Researcher: The target is a CdiI immunity protein domain-containing protein from Gammaproteobacteria. Its site is a mostly helical surface, and the binder is a nanobody.

Target sequence: MESYKLIKSVLGGIYGAQLGLDDEEAIAAFRKDLQHEPFRKGIETELKKAFGDESLSWEKLMDDCEVSFFETEEEAKSVAKEFLWDVVFPAD

Starting nanobody: AVQLQASGGGFVQPGGSLRLSCAASGFTSRLDSDGWFRQAPGKEREFVSYILFSVGFAYYADSVKGRFTISRDNSKNTVYLQMNSLRAEDTATYYCAKETTEIPPGITGYEEYWGQGTQVTVSS

Structure prediction before any mutation:
């Protein structure tokens, strides 16, 4: 019911290992979807909540969505930031 | 060449339901979005709904939110628009459109394809 359904849809539908996209291809596909403002706003809301959520395991989430297996939570969260946060909220 | 076929239109009384279908042929890549638009006589074409294929995100115009549901059959390259609680104001020709992104970059770029329209008439 809760649990970051838009983030999960991006991880599974764009970054899933079975899809065969390299990082550049996947990020480009995500940016295309982000051109749809209602989707962008939803993802922004979820990301702000998820990256402050101490109960969320990025290691488990990335594995459940079949993105990749990570040995540590720190590594998984770092990759999640690169694939999600940095794409949606790019620094100048 | 991509061909879109919108179907399922017809006459219905206010409060009735119809289900529109949009099937594509000649094109089978992962699609970025599928959308429904409509145009009443003398009016500009207006947005109704879209669904993003990869992520399954659906979005609706305020005028149809809560009454229409867009969905996609992932095995058939077919998009549906379930229209409930129809009103006279929903009378229009309904069109479907598809956008595609070819990935990897060596495949041809973004295209918008408008389907042939299907008439929906809501009248007592």
């Amino acid at each position: 019911m809760e649990s970051y359904k838009l983030i999960k849809s991006v991880l599974g539908g764009i970054y899933g290992a079975q899809l065969g996209l390299d990082d550049e291809e996947a990020i480009a596909a995500f940016r295309k979807d982000l051109q749809h403002e209602p989707f962008r706003k939803g993802i922004e809301t979820e990301l702000k909540k998820a990256f402050g959520d101490e109960s969320l395991s990025w290691e488990k989430l990335m594995d459940d969505c079949e993105v990749s297996f990570f040995e540590t939570e720190e590594e998984a969260k770092s990759v999640a930031k690169e694939f999600l946060w940095d794409v949606v909220f790019p620094a100048d | 060449a991509v061909q879109l076929q919108a179907s399922g239109g017809g006459f219905v009384q206010p409060g009735g339901s119809l289900r529109l279908s949009c099937a594509a042929s000649g094109f089978t890549s992962r699609l970025d979005s599928d959308g429904w638009f409509r145009q009443a006589p003398g009016k500009e074409r207006e947005f109704v709904s879209y669904i993003l294929f990869s992520v399954g995100f659906a979005y609706y115009a305020d005028s149809v939110k809560g009454r229409f549901t867009i969905s996609r059959d992932n095995s058939k390259n077919t998009v549906y628009l379930q229209m409930n609680s129809l009103r006279a104001e929903d009378t229009a020709t309904y069109y479907c459109a598809k956008e595609t992104t070819e990935i990897p970059p060596g495949i041809t770029g973004y295209e918008e394809y408008w389907g042939q329209g299907t008439q929906v008439t809501v009248s007592s």

Modeller: All structures and outcomes here are predictions, with no measured affinities behind them. Numbering runs sequentially along each chain rather than by an antibody scheme. Initially, the binder's CDR2 supplies most contacts: Tyr50, Leu52, Val55, Phe57 and Tyr59 cover a patch that includes target Leu6, Val10, Ile14, His36, Pro38 and Phe39. In CDR1, Asp32 forms a salt bridge with target Lys32.

Researcher: Does the V55T+T101I variant bind more tightly than the starting design?

Modeller: No, predicted binding is weaker. In CDR2, Thr55 keeps valine's contacts with target Ser9, Val10 and Phe39 but loses Ile14, which binder Ser54 picks up. In CDR3, Ile101 meets target Lys32 more fully than threonine does. A hydroxyl in a greasy patch may be the cost, though neither mutation is isolated.

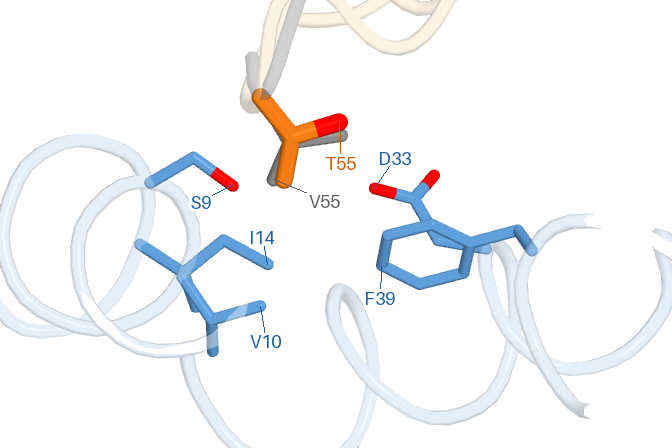
V55T, with the old side chain gray, the new one orange, and target Ser9, Val10, Ile14, Asp33 and Phe39 blue. In every panel, a dashed line is a polar contact in that particular model; the description keeps to bonds found in a majority of the models.

Researcher: Does binding rise after G109D?

Modeller: No, it is predicted to stay flat. Neither glycine nor aspartate at this CDR3 position keeps in contact with the target, so the start remains the current lead.

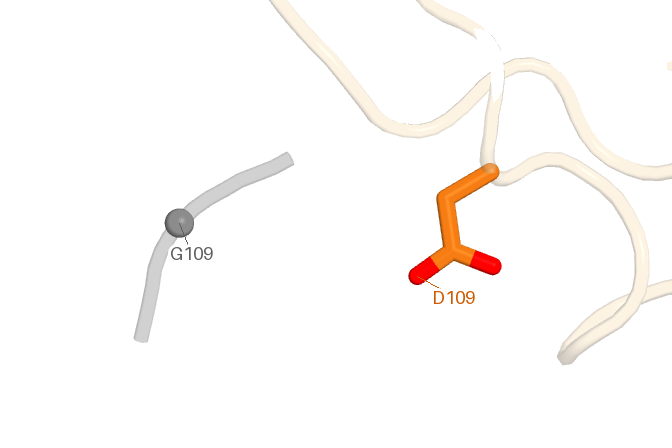
G109D, with the old binder laid onto the new pose and no target residue near enough to draw.

Researcher: Where does F57I stand relative to the current lead?

Modeller: Far behind in predicted binding. Phe57 in CDR2 lies against target Leu6, Pro38 and Phe39, whereas the isoleucine variant cannot be placed reliably. A smaller, branched side chain probably cannot span the surface the ring covers.

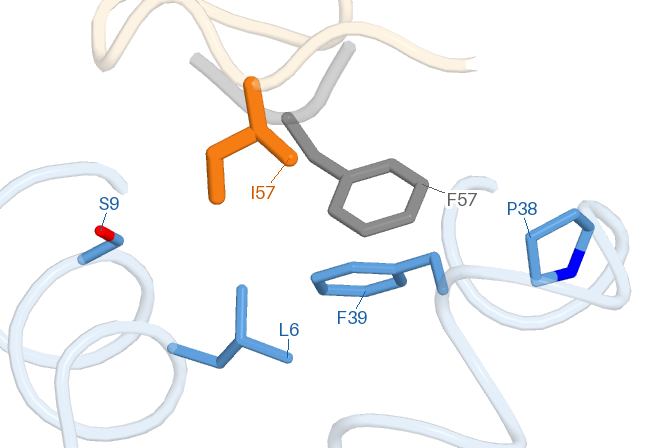
F57I beside target Leu6, Ser9, Pro38 and Phe39.

Researcher: Say whether Y50E+V55R raises binding.

Modeller: It doesn't; it lowers predicted binding sharply, leaving no trustworthy arrangement of the complex. In the current lead, binder Tyr50 rests against target His36 and binder Val55 sits in the hydrophobic patch. Burying a charge at either CDR2 position could be costly, but their effects can't be separated.

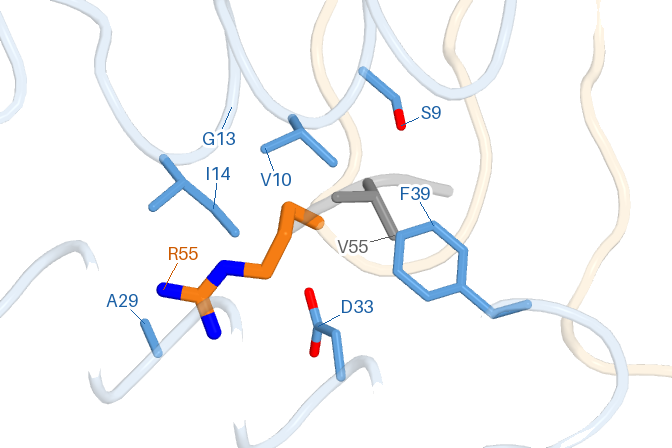
V55R with target Ser9, Val10, Gly13, Ile14, Ala29, Asp33 and Phe39.

Researcher: Tighter or looser binding after D32T+Y59V?

Modeller: Neither, really, as modelled. Binder Thr32 replaces the salt bridge to target Lys32 with simple packing, and binder Glu99 also reaches that lysine. In CDR2, Val59 keeps tyrosine's contact with target Pro38. That salt bridge seems dispensable in this combination, and the current lead stays.

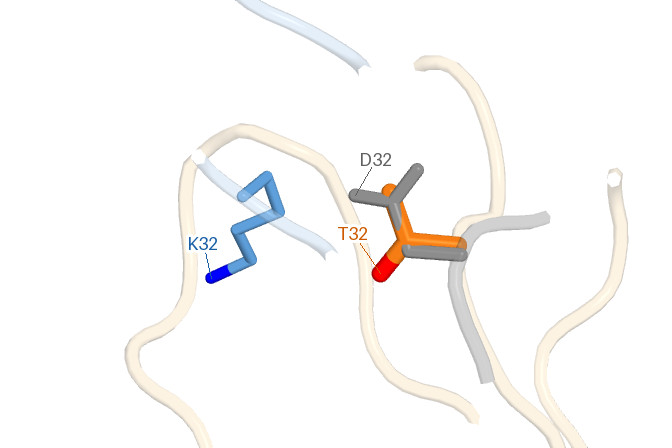
D32T next to target Lys32.

Researcher: Does the R30F variant bind more tightly than the current lead?

Modeller: No, computed binding is essentially unchanged. Arg30 in CDR1 only grazes Leu19 in a target loop, while phenylalanine settles against it. That nonpolar contact apparently adds too little here, and the mutation is not kept.

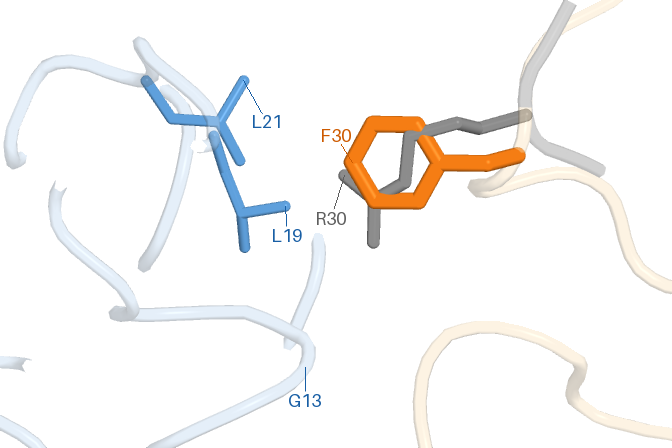
R30F near target Gly13, Leu19 and Leu21.

Researcher: Determine whether binding rises after S33D+E112L.

Modeller: It rises in the prediction, making this the current lead. In CDR1, Ser33 hardly reaches target His36, whereas aspartate forms a salt bridge with target Lys32, despite the like charge of the target's own Asp33 nearby. Binder Arg30 now leans on target Leu19, and hydrogen bonds link binder Tyr59 to target His36 and the binder's Val55 backbone to target Ser9. Position 112 in CDR3 has no lasting contact before or after, so the salt bridge is a plausible but unisolated cause.

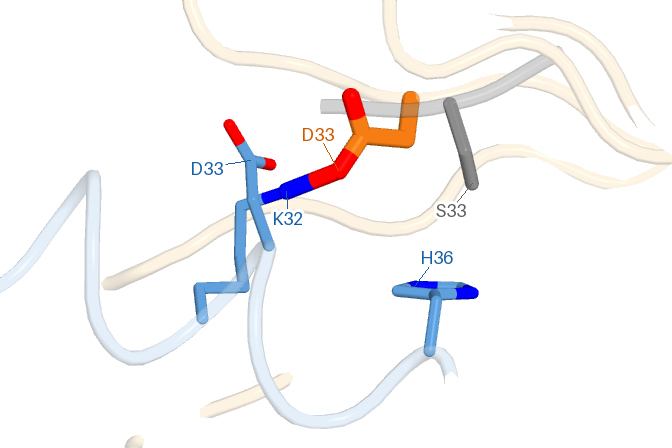
S33D with target Lys32, Asp33 and His36.

Researcher: Where does P105G+G109D+Y110T stand against the current lead?

Modeller: Ahead in predicted binding, so all three CDR3 mutations carry forward. Gly105 brushes target Glu24 and Glu25, where proline has no regular contact, and binder Asp109 stays off the target. Binder Thr110 gives up tyrosine's packing against target Lys32 and Gln35, only skimming the lysine. Binder Ile103 gains target Ala28 and Ala29, binder Leu31 shifts from target Ala29 and Lys32 to Leu19, and binder Val55 loses its backbone hydrogen bond. The loop may be settling into a better fit, but no single mutation can take the credit.

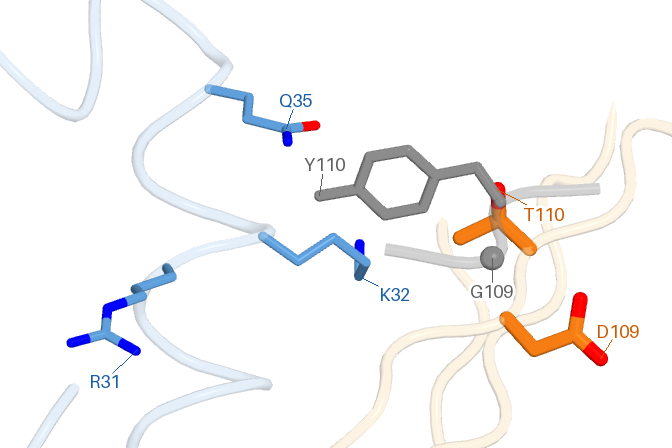
Y110T+G109D with target Arg31, Lys32 and Gln35.

Researcher: Say whether Y50H+V55L+T110S raises binding.

Modeller: It doesn't; predicted binding drops steeply, and the complex is too uncertain to read new contacts from. The mutations alter the binder's ring against target His36, its valine in the hydrophobic patch and its light touch on target Lys32. Leucine may be too long for valine's space, though the other two could contribute.

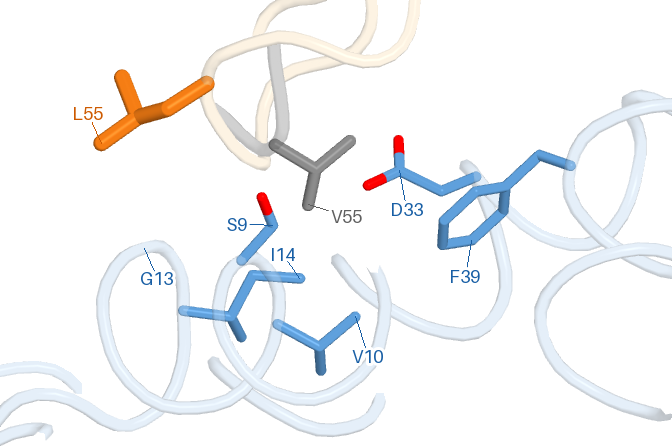
V55L among target Ser9, Val10, Gly13, Ile14, Asp33 and Phe39.

Researcher: Tighter or looser after R30F on the current lead?

Modeller: Tighter, by prediction, and it becomes the current lead. Binder Arg30's hydrogen bond to the backbone of target Leu19 gives way to a ring lying against target Leu19 and Leu21, while binder Leu31 loses its Leu19 contact. The same mutation is neutral in the starting design, so the intervening changes may let the ring reach both leucines.

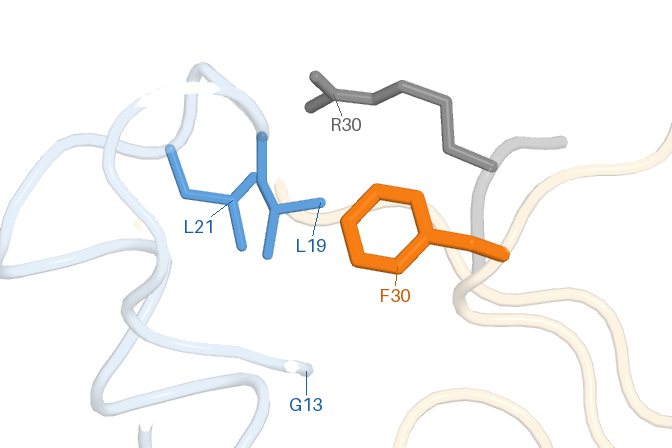
R30F near target Gly13, Leu19 and Leu21, with the old binder laid onto the new pose.

Researcher: Does the F30R+F53G variant bind more tightly than the current lead?

Modeller: Yes, it is predicted to, and both mutations are kept. The binder's restored Arg30 loses target Leu21, keeps Leu19 and hydrogen-bonds to the backbone of Gly13. The binder's Gly105 backbone gains a hydrogen bond to target Glu25. Position 53 in CDR2 makes no consistent contact either way. Glycine there might let the loop relax, but the gain belongs to the pair and doesn't show that arginine alone beats phenylalanine.

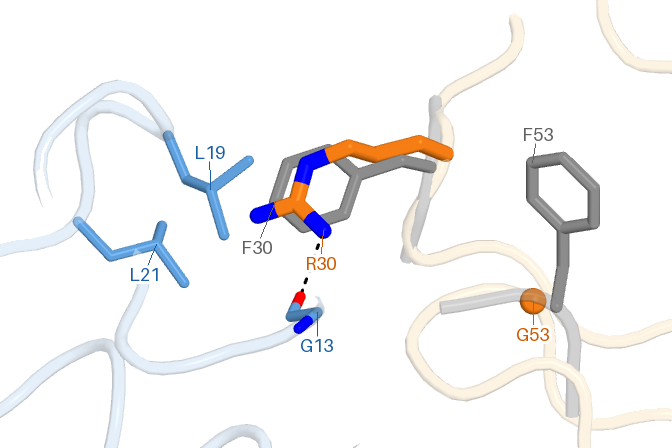
F30R+F53G with target Gly13, Leu19 and Leu21.

Researcher: Does binding rise after Y50W+G106Y?

Modeller: No, modelled binding stays flat, and neither is kept. Binder Trp50 meets target His36 as tyrosine does, suggesting either large ring serves. In CDR3, Tyr106 rests on target Glu24, replacing glycine's faint contacts with Glu24, Glu25 and Ala28, but binder Gly105 loses its hydrogen bond. The gain and loss may cancel.

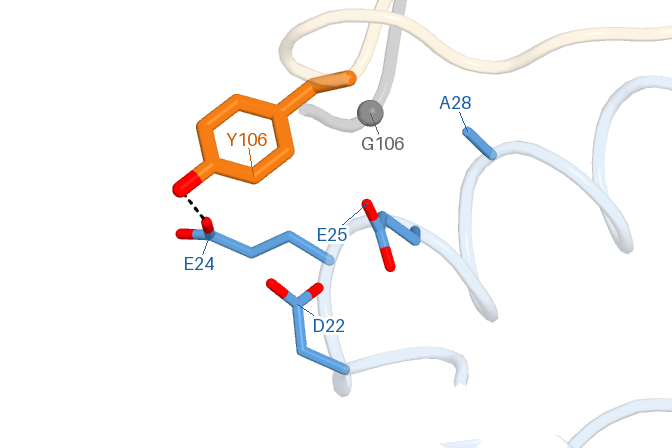
G106Y beside target Asp22, Glu24, Glu25 and Ala28.

Researcher: Where does R30K+V55I stand relative to the current lead?

Modeller: Behind it in computed binding. Binder Lys30 stays against target Leu19 and hydrogen-bonds to its backbone instead of Gly13's. Binder Ile55 touches the same residues as valine. Binder Thr108 gains target Ala28, while the bond from binder Gly105 to target Glu25 disappears. Altered hydrogen bonding or isoleucine's extra bulk could be responsible; the contacts don't settle it.

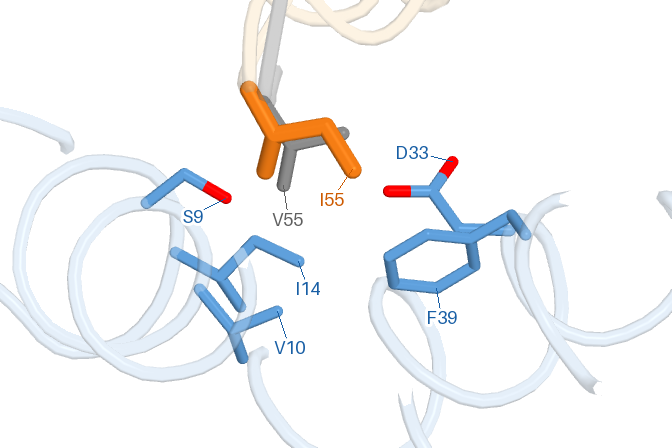
V55I with target Ser9, Val10, Ile14, Asp33 and Phe39.

Researcher: Say whether D33Q+T101K raises binding.

Modeller: It doesn't; it greatly lowers predicted binding. Binder Gln33 trades the salt bridge with target Lys32 for hydrogen bonds to target Asp33 and His36, and binder Lys101 loses threonine's contact with that lysine. Binder Tyr59 lets go of target His36, and binder Ile103 of target Ala28. Target Lys32 gains a salt bridge from binder Glu99 and contact with binder Thr110, apparently without making up the loss. Removing an acid and adding a positive charge near that lysine probably suits it poorly.

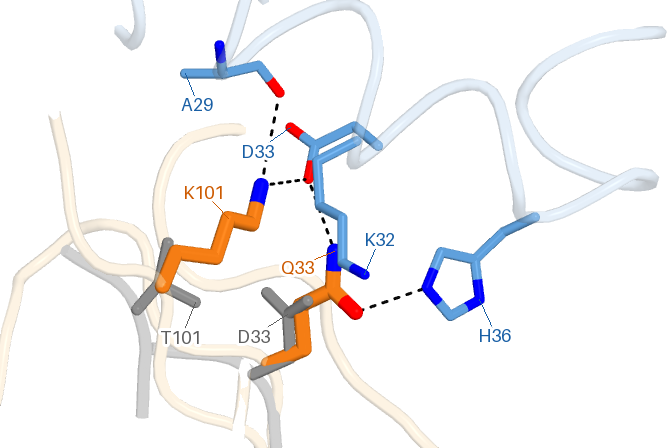
D33Q+T101K with target Ala29, Lys32, Asp33 and His36.

Researcher: Tighter or looser after F57V+G105N?

Modeller: Much looser, as predicted. Binder Val57 retains target Leu6 but loses Pro38 and Phe39. Binder Asn105 lacks glycine's backbone bond to target Glu25 and only grazes Glu24. Both may matter, although F57I alone suggests that losing the ring could be enough.

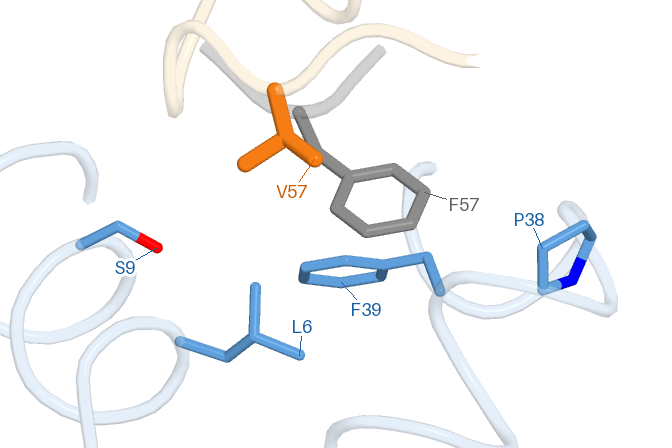
F57V beside target Leu6, Ser9, Pro38 and Phe39.

Researcher: Does the L52H variant bind more tightly than the current lead?

Modeller: No, predicted binding is far weaker. Leu52 in CDR2 nestles against target Asp33, His36 and Phe39. Histidine keeps the first two and hydrogen-bonds to both, but loses Phe39, and binder Arg30 loses its bond to target Gly13. The new hydrogen bonds probably cannot repay burying a polar ring and giving up hydrophobic contact.

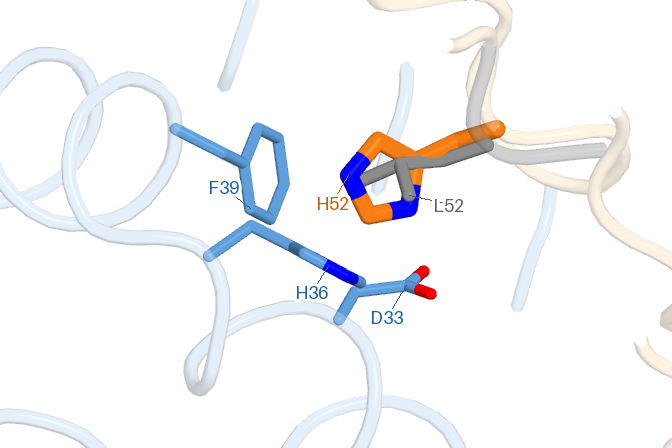
L52H with target Asp33, His36 and Phe39.

Researcher: Which design ranks best overall?

Modeller: The one carrying S33D+F53G+P105G+G109D+Y110T+E112L, with arginine back at position 30. Its predicted binding is far better than the start's, and its interface is modelled with confidence.

Final nanobody: AVQLQASGGGFVQPGGSLRLSCAASGFTSRLDDDGWFRQAPGKEREFVSYILGSVGFAYYADSVKGRFTISRDNSKNTVYLQMNSLRAEDTATYYCAKETTEIPGGITDTELYWGQGTQVTVSS

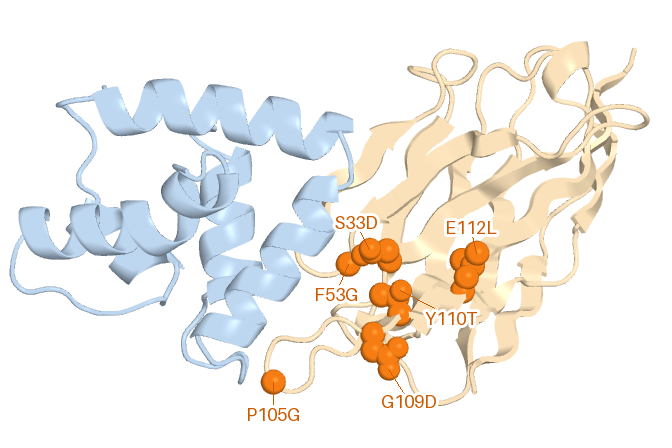
The whole final complex, with the target pale blue, the binder pale orange and side chains that differ from the start as orange spheres.

Researcher: What does this target want from a binder?

Modeller: The predictions favor a hydrophobic CDR2 core around target Phe39: leucine at binder position 52, a compact valine at 55 and phenylalanine's ring at 57. Beside it, they favor a large aromatic at binder position 50 against target His36, with binder Tyr59 and Ser54 hydrogen-bonding to target His36 and Asp33 respectively.

Around target Lys32, they favor aspartate at binder position 33 and an uncharged residue such as threonine at 101. The best design also lays CDR3 along that helix, with binder Ile103 against target Ala28 and Ala29 and the binder's Gly105 backbone bonded to target Glu25. Binder position 30 can meet target Leu19 with arginine or phenylalanine, depending on the surrounding sequence.

The clearest things to avoid in the binder are histidine at 52 and a smaller, branched side chain at 57. On the evidence of combined mutations only, the predictions also disfavor polar or larger residues at 55, glutamate or histidine at 50, and a more positive surface facing target Lys32.